# Side-chain changes in a minibinder against excisionase

The target is an excisionase from Alphaproteobacteria.

Target sequence: MSDHSQSSKPVRLLTPQETAAFLSVSVRTVQRLVSAGDLHAVRISKSMRFRMDDLLHFVDRNDWS

Starting minibinder: SKVDILVAIVMDVADEFGLSPAMKSVVAIGIENLPTDKGKIKMLRALAKTNPDARAFLLELTRKARAEFIANGFKDLYDMLDKMLNQ

A model of the two together, with the target as the first chain:
Amino acid sequence: MSDHSQSSKPVRLLTPQETAAFLSVSVRTVQRLVSAGDLHAVRISKSMRFRMDDLLHFVDRNDWS
Amino acid sequence: SKVDILVAIVMDVADEFGLSPAMKSVVAIGIENLPTDKGKIKMLRALAKTNPDARAFLLELTRKARAEFIANGFKDLYDMLDKMLNQ
């Protein structure tokens, strides 16, 4: 719940589950994409979070689906 | 508020359609900011391209909720979604 960033332009970050749903893949695949450097993730405390802009960049760059 | 009405319209269709909790959350992110940030249409376009269930839901949403969108002052938003899905 406290994964909202402190910025002058707050954005809602996505969880790994939401990112997996967006990309139509498993959470394991999302984790592999991050580890391979293909998808950028934000680390907040112990959690992995995703910016929508990073997902859109990933989709465009990889011609995803 | 007006955004609360928009979200309620969308979530009623989402519940009937049977979207997963994760997908409902993703759709809500795109929809709730759309009246003040039209650039969020890019997110919904990408979602419809990458997830067939999301595309099917958005098509059902425009079909079932058209009158409610228009009646509640969301005609421009409806037109954007309809255009996006029928390109």

Every structure and every effect on binding described here is a computed prediction rather than a measurement.

## Helix 2 and the loop beyond helix 3

It would seem from the prediction that I29→S leaves affinity for the target far lower. In the starting design, this isoleucine on the binder's helix 2 rests against target R12 and L14. Serine is shorter and polar, so it probably cannot cover the leucine and the hydrocarbon stem of the arginine. The variant has no reliable placement on the target, and the starting design remains the parent, the best design so far and the basis for the next change.

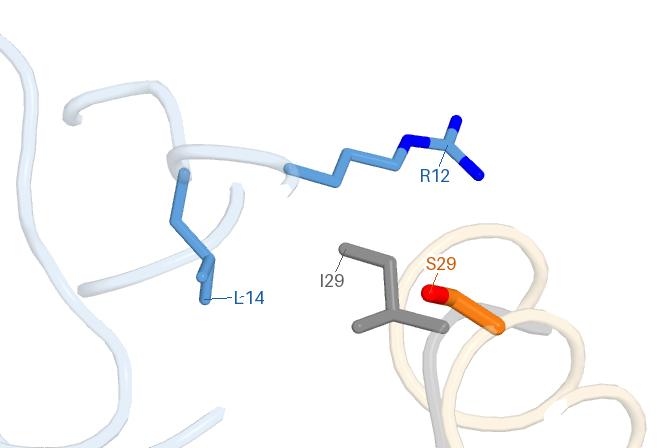
I29→S is overlaid on the parent's pose, with the old side chain in gray, the new one in orange, and target R12 and L14 in blue. Each close-up shows one of several predicted models, with close polar atoms joined by dashes; a bond that most other predictions lack is treated as absent in the text.

Applied to this binder, V26→R is predicted to be highly detrimental to binding. The valine sits one turn earlier on helix 2 and lies against target E18. A nearby glutamate might seem to invite arginine, but no dependable bound arrangement emerges. A plausible reading is that the space suits a compact side chain and cannot accommodate a long, charged one.

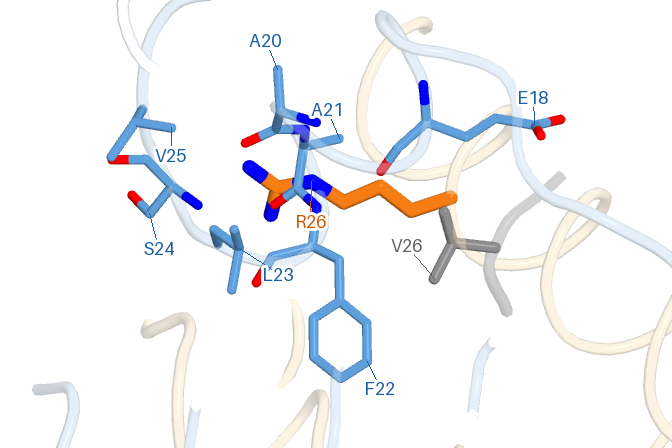
V26→R is superimposed on the parent's pose near target E18, A21 and F22.

The next change is N51→H, and the computed outcome for binding is a decline. From the loop after the binder's helix 3, N51 forms a hydrogen bond to the backbone of target A21 and touches target S24. Histidine can also form hydrogen bonds, but its larger ring may not reproduce the geometry of the amide. The modelled complex is too uncertain to confirm this, and asparagine stays.

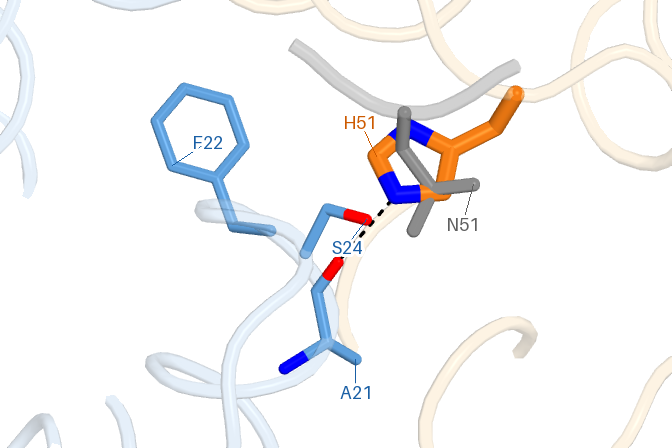
N51→H is shown with target A21, F22 and S24.

With V26→L, predicted affinity is diminished relative to the parent. Leucine preserves the nonpolar character of the valine that meets target E18, yet the variant cannot be placed with confidence. Being hydrophobic is apparently not enough here. Leucine reaches farther and branches at a different carbon, which suggests that size and shape matter too.

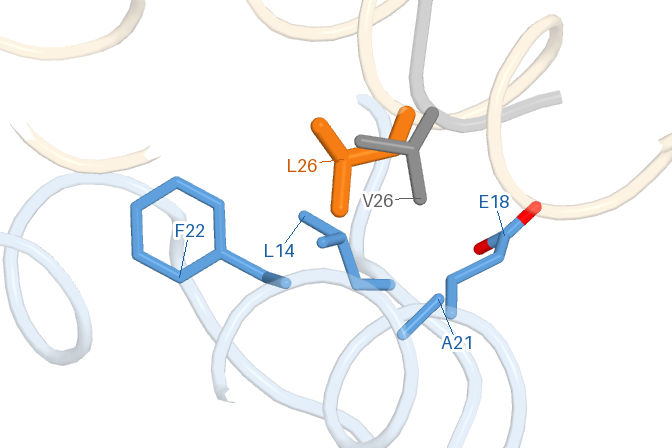
V26→L appears among target L14, E18, A21 and F22.

## Helix 2 and the end of helix 3

The change I29→L would seem to leave predicted affinity about where it was. Leucine keeps the contacts with target R12 and L14 and also reaches target M52. Elsewhere, binder V26, M43 and T50 pick up contacts with target F22, L56 and L23, respectively. These additions bring no clear benefit, so a longer list of contacts need not mean a better design. The parent keeps isoleucine.

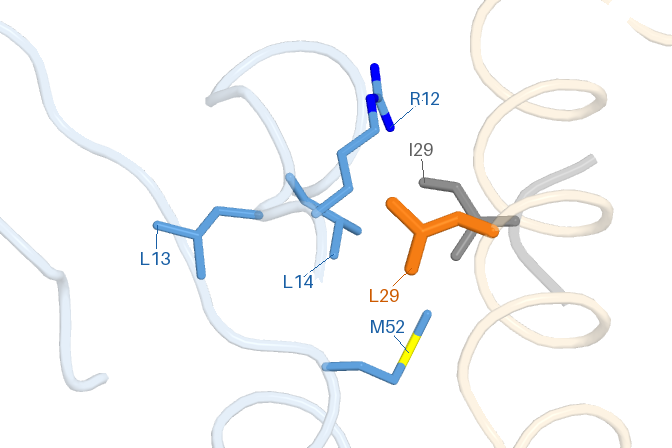
I29→L is shown beside target R12, L13, L14 and M52.

On helix 3, K49→R is predicted to be roughly neutral for binding. The lysine forms a salt bridge with target D63 and lies against target S65, whereas arginine only grazes S65. The contacts do not explain why losing the bridge costs so little, although ion pairs exposed to water often contribute only modestly. Lysine is retained.

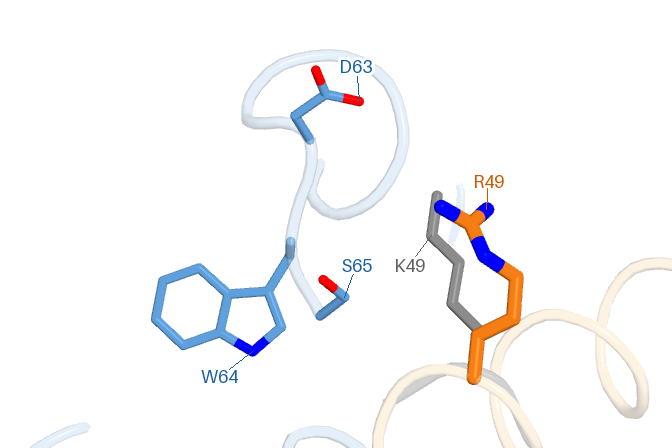
K49→R is drawn with target D63, W64 and S65.

Back on helix 2, the change is I29→E, and the expected outcome for binding is a steep decline. Glutamate could in principle pair with target R12, but it also puts a charge where isoleucine covers target L14. No credible complex is obtained. Together with serine and leucine, this suggests that position 29 needs nonpolar bulk more than a complementary charge.

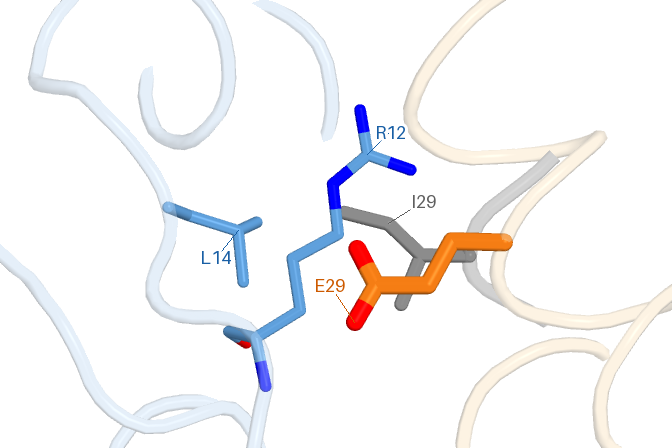
I29→E is laid over the parent's pose next to target R12 and L14.

With V26→D, modelled affinity falls far below that of the parent. Aspartate is close to valine in size, but it would bring a negative charge up to target E18. Repulsion and the loss of nonpolar contact are both likely, though the variant yields no trustworthy structure to inspect. Valine, both compact and uncharged, fares better than arginine, leucine or aspartate and stays in place.

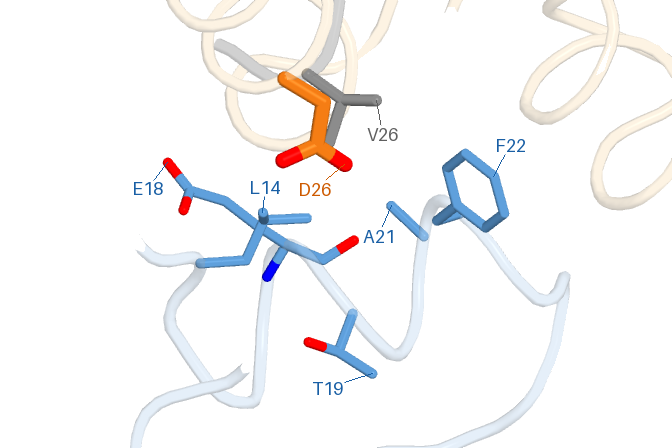
V26→D is overlaid on the parent's pose among target L14, E18, A21 and F22.

It would seem that T50→A leaves computed affinity higher. At the end of the binder's helix 3, threonine forms a hydrogen bond to the backbone of target F22 and leans on target V59 and W64. Alanine gives up that bond and only brushes these residues and their neighbours. Meanwhile, binder V26 gains contact with target F22, and binder K49 with target W64. The smaller residue, which also favors a helix, may let the surrounding surfaces settle together. This variant becomes the parent.

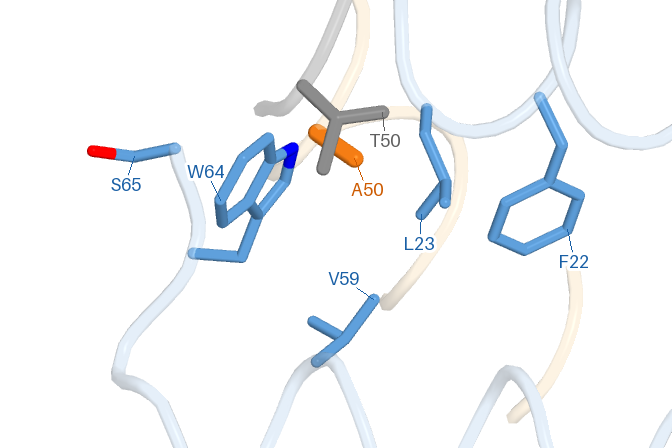
T50→A is shown with target F22, L23, V59, W64 and S65.

## The two helices and their connecting loop

Applied to the new parent, K42→R is predicted to be highly beneficial for binding. The lysine, on helix 3, scarcely reaches target L56. Arginine lies against that leucine and forms a salt bridge with target D60, although binder M43 loses contact with target F22. Its greater reach and broad, flat end group probably let it meet both nonpolar and acidic parts of this target helix. The change is carried forward alongside A50.

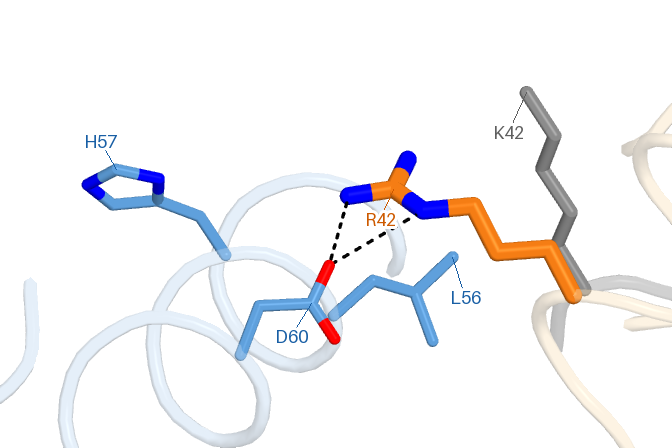
K42→R appears beside target L56, H57 and D60.

The change M23→A is made on helix 2, and the predicted outcome for binding is a sharp decline. Methionine rests on target A21, which alanine can hardly reach, and binder K49 also loses its contact with target W64. Because the target residue is so small, the binder presumably has to supply the length that closes the gap. Methionine is kept.

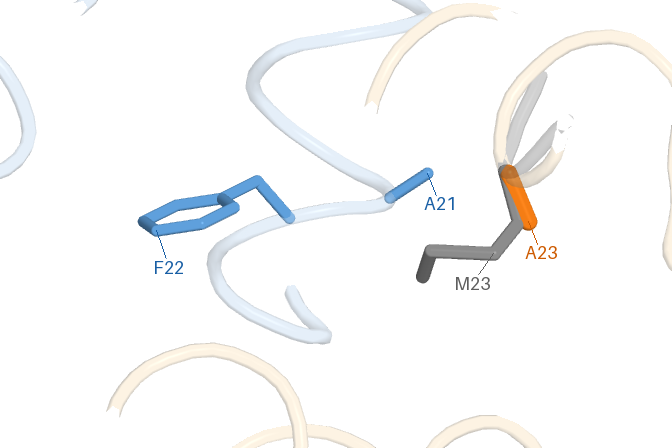
M23→A is drawn with target A21 and F22.

With L34→Y, predicted affinity improves over the parent. From the loop between helices 2 and 3, leucine makes only glancing contact with target M52 and D53. Tyrosine settles against target M52 and L56 and forms hydrogen bonds to both the backbone and the side chain of D53. A ring tipped with a hydroxyl seems well matched to this partly nonpolar, partly polar patch. Binder A46 also gains contact with target L56, while binder R42 loses its salt bridge to target D60, so that bridge may not be the whole reason for arginine's advantage. The tyrosine variant becomes the parent.

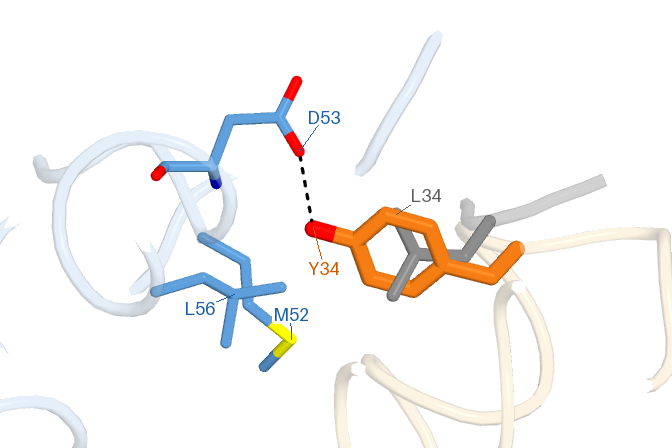
L34→Y is shown with target M52, D53 and L56.

## The middle of helix 3

It would seem that M43→Y leaves modelled affinity much lower. The parent's methionine fits against target M52 and L56, the same pair that binder Y34 now touches. A flexible chain can adapt to such a space, whereas another rigid ring probably crowds it. The variant finds no convincing position on the target and is set aside.

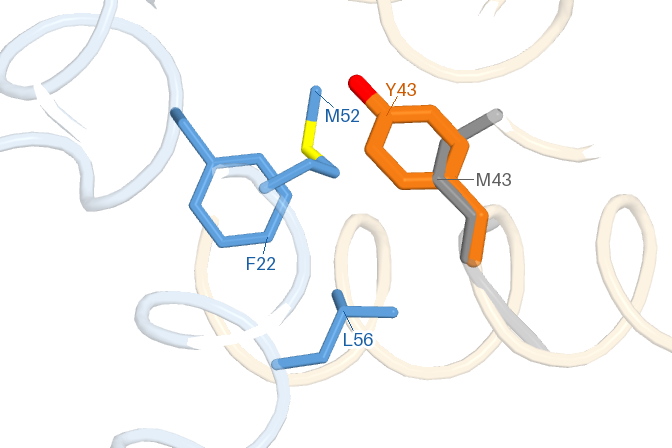
M43→Y appears among target F22, M52 and L56.

One turn along the helix, L47→R is predicted to be severely detrimental to binding. Leucine lies against the aromatic ring of target F22. Arginine would bring extra length and a charge into this nonpolar contact, where shedding its surrounding water is likely to be costly. Its own contacts cannot be assigned reliably, and the parent is unchanged.

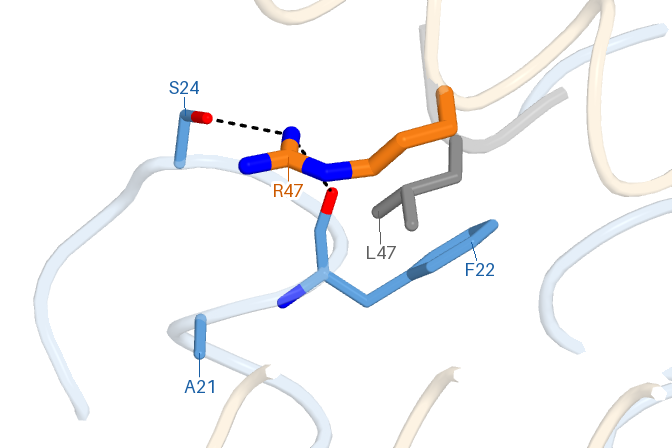
L47→R is drawn near target A21, F22 and S24.

Another change is made at the same position, L47→V, and the computed outcome for binding is essentially no change. Valine is shorter than leucine but still meets target F22. Set beside the arginine result, this suggests that nonpolar character matters more here than exact shape. With no clear gain, the parent keeps leucine.

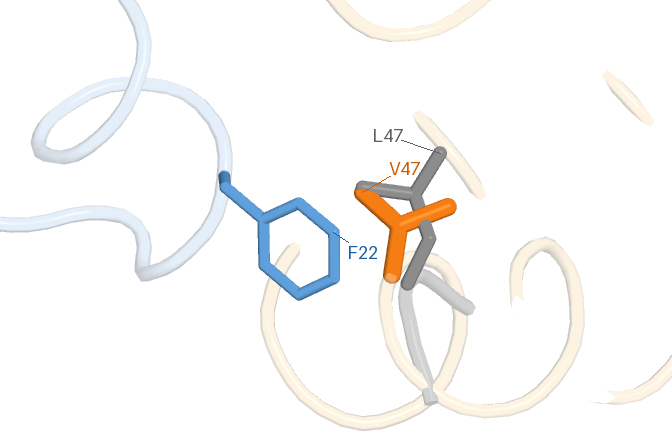
L47→V is shown with target F22.

## Helix 2 and the loop that follows it

With I29→Y, expected affinity is diminished relative to the parent. Isoleucine by now contacts target R12, L14 and M52. Tyrosine keeps these contacts and adds a hydrogen bond to the backbone of R12, but its neighbours fare less well. Binder E32 loses its salt bridge to target R12, and binder N33 loses both its contact with target V11 and its hydrogen bond to the R12 backbone. The bulky ring appears to disrupt more than it contributes, so isoleucine stays.

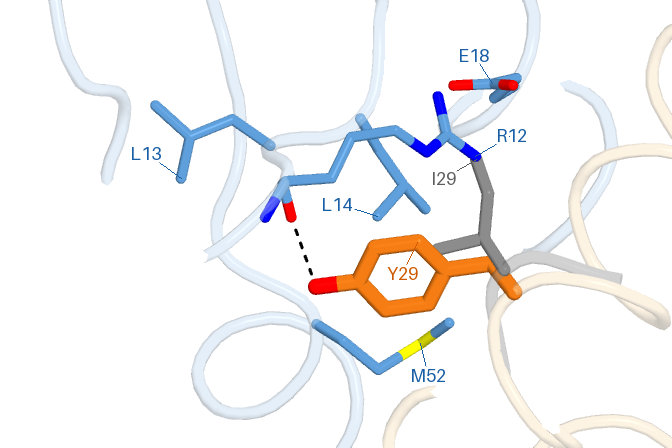
I29→Y appears with target R12, L13, L14, E18 and M52.

The change Y34→Q would seem to leave predicted affinity lower. Glutamine retains a hydrogen bond to the side chain of target D53, but lacks tyrosine's bond to the backbone and its contacts with target M52 and L56. Binder A46 also parts from L56, and a new contact between binder A22 and target E18 does not appear to compensate. A polar tip alone is probably no substitute for the ring, and tyrosine is retained.

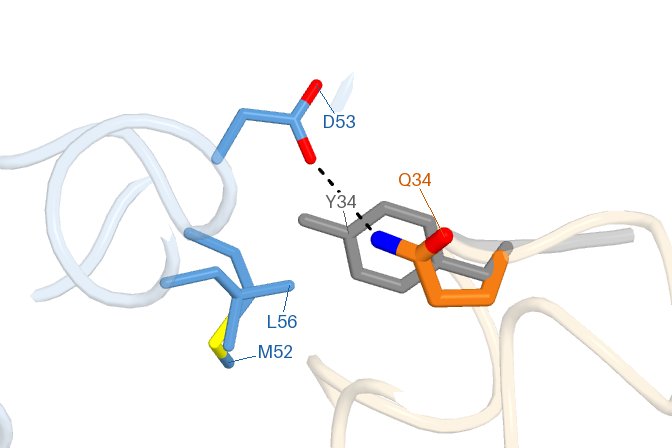
Y34→Q is drawn beside target M52, D53 and L56.

## The interface as a whole

The best design of the series combines T50→A, K42→R and L34→Y. It is predicted to bind far better than the starting design, and its interface is modelled with confidence.

Final minibinder: SKVDILVAIVMDVADEFGLSPAMKSVVAIGIENYPTDKGKIRMLRALAKANPDARAFLLELTRKARAEFIANGFKDLYDMLDKMLNQ

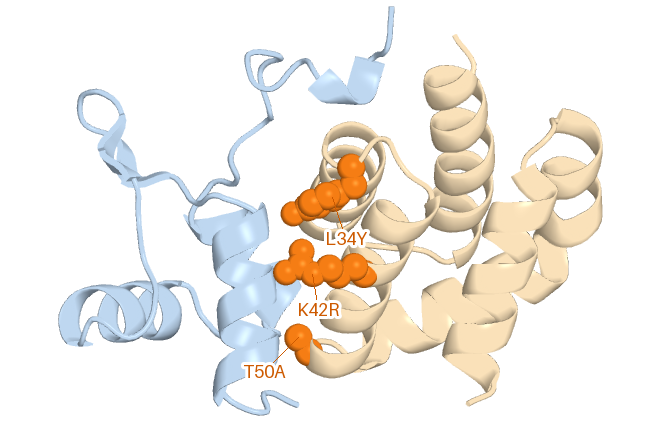
The final complex is shown with the target in pale blue, the binder in pale orange, and the side chains that differ from the start as orange spheres.

The predictions favor a binder that covers the target's nonpolar residues L14, A21, F22, M52 and L56 with side chains of well-matched size. On the binder's helix 2, this means the reach of methionine at 23, compact valine at 26, and isoleucine or leucine at 29. On helix 3, it means flexible methionine at 43, leucine or valine at 47, and small alanine at 50, which in the final complex sits against target F22 and L23.

Around these contacts, the predictions favor residues that combine packing with polar groups: arginine at binder position 42 against target L56, tyrosine at 34 across target M52, D53 and L56, and asparagine at 51 by the backbone of target A21. The links from binder E32 and N33 to target R12 look worth preserving, though neither residue is changed on its own. Binder position 49 accepts lysine or arginine.

The changes to avoid in the binder are charges at 26, 29 or 47, even beside an oppositely charged target residue, along with extra bulk at 26, 29, 43 or 51, much shorter side chains at 23 or 29, and loss of the ring at 34.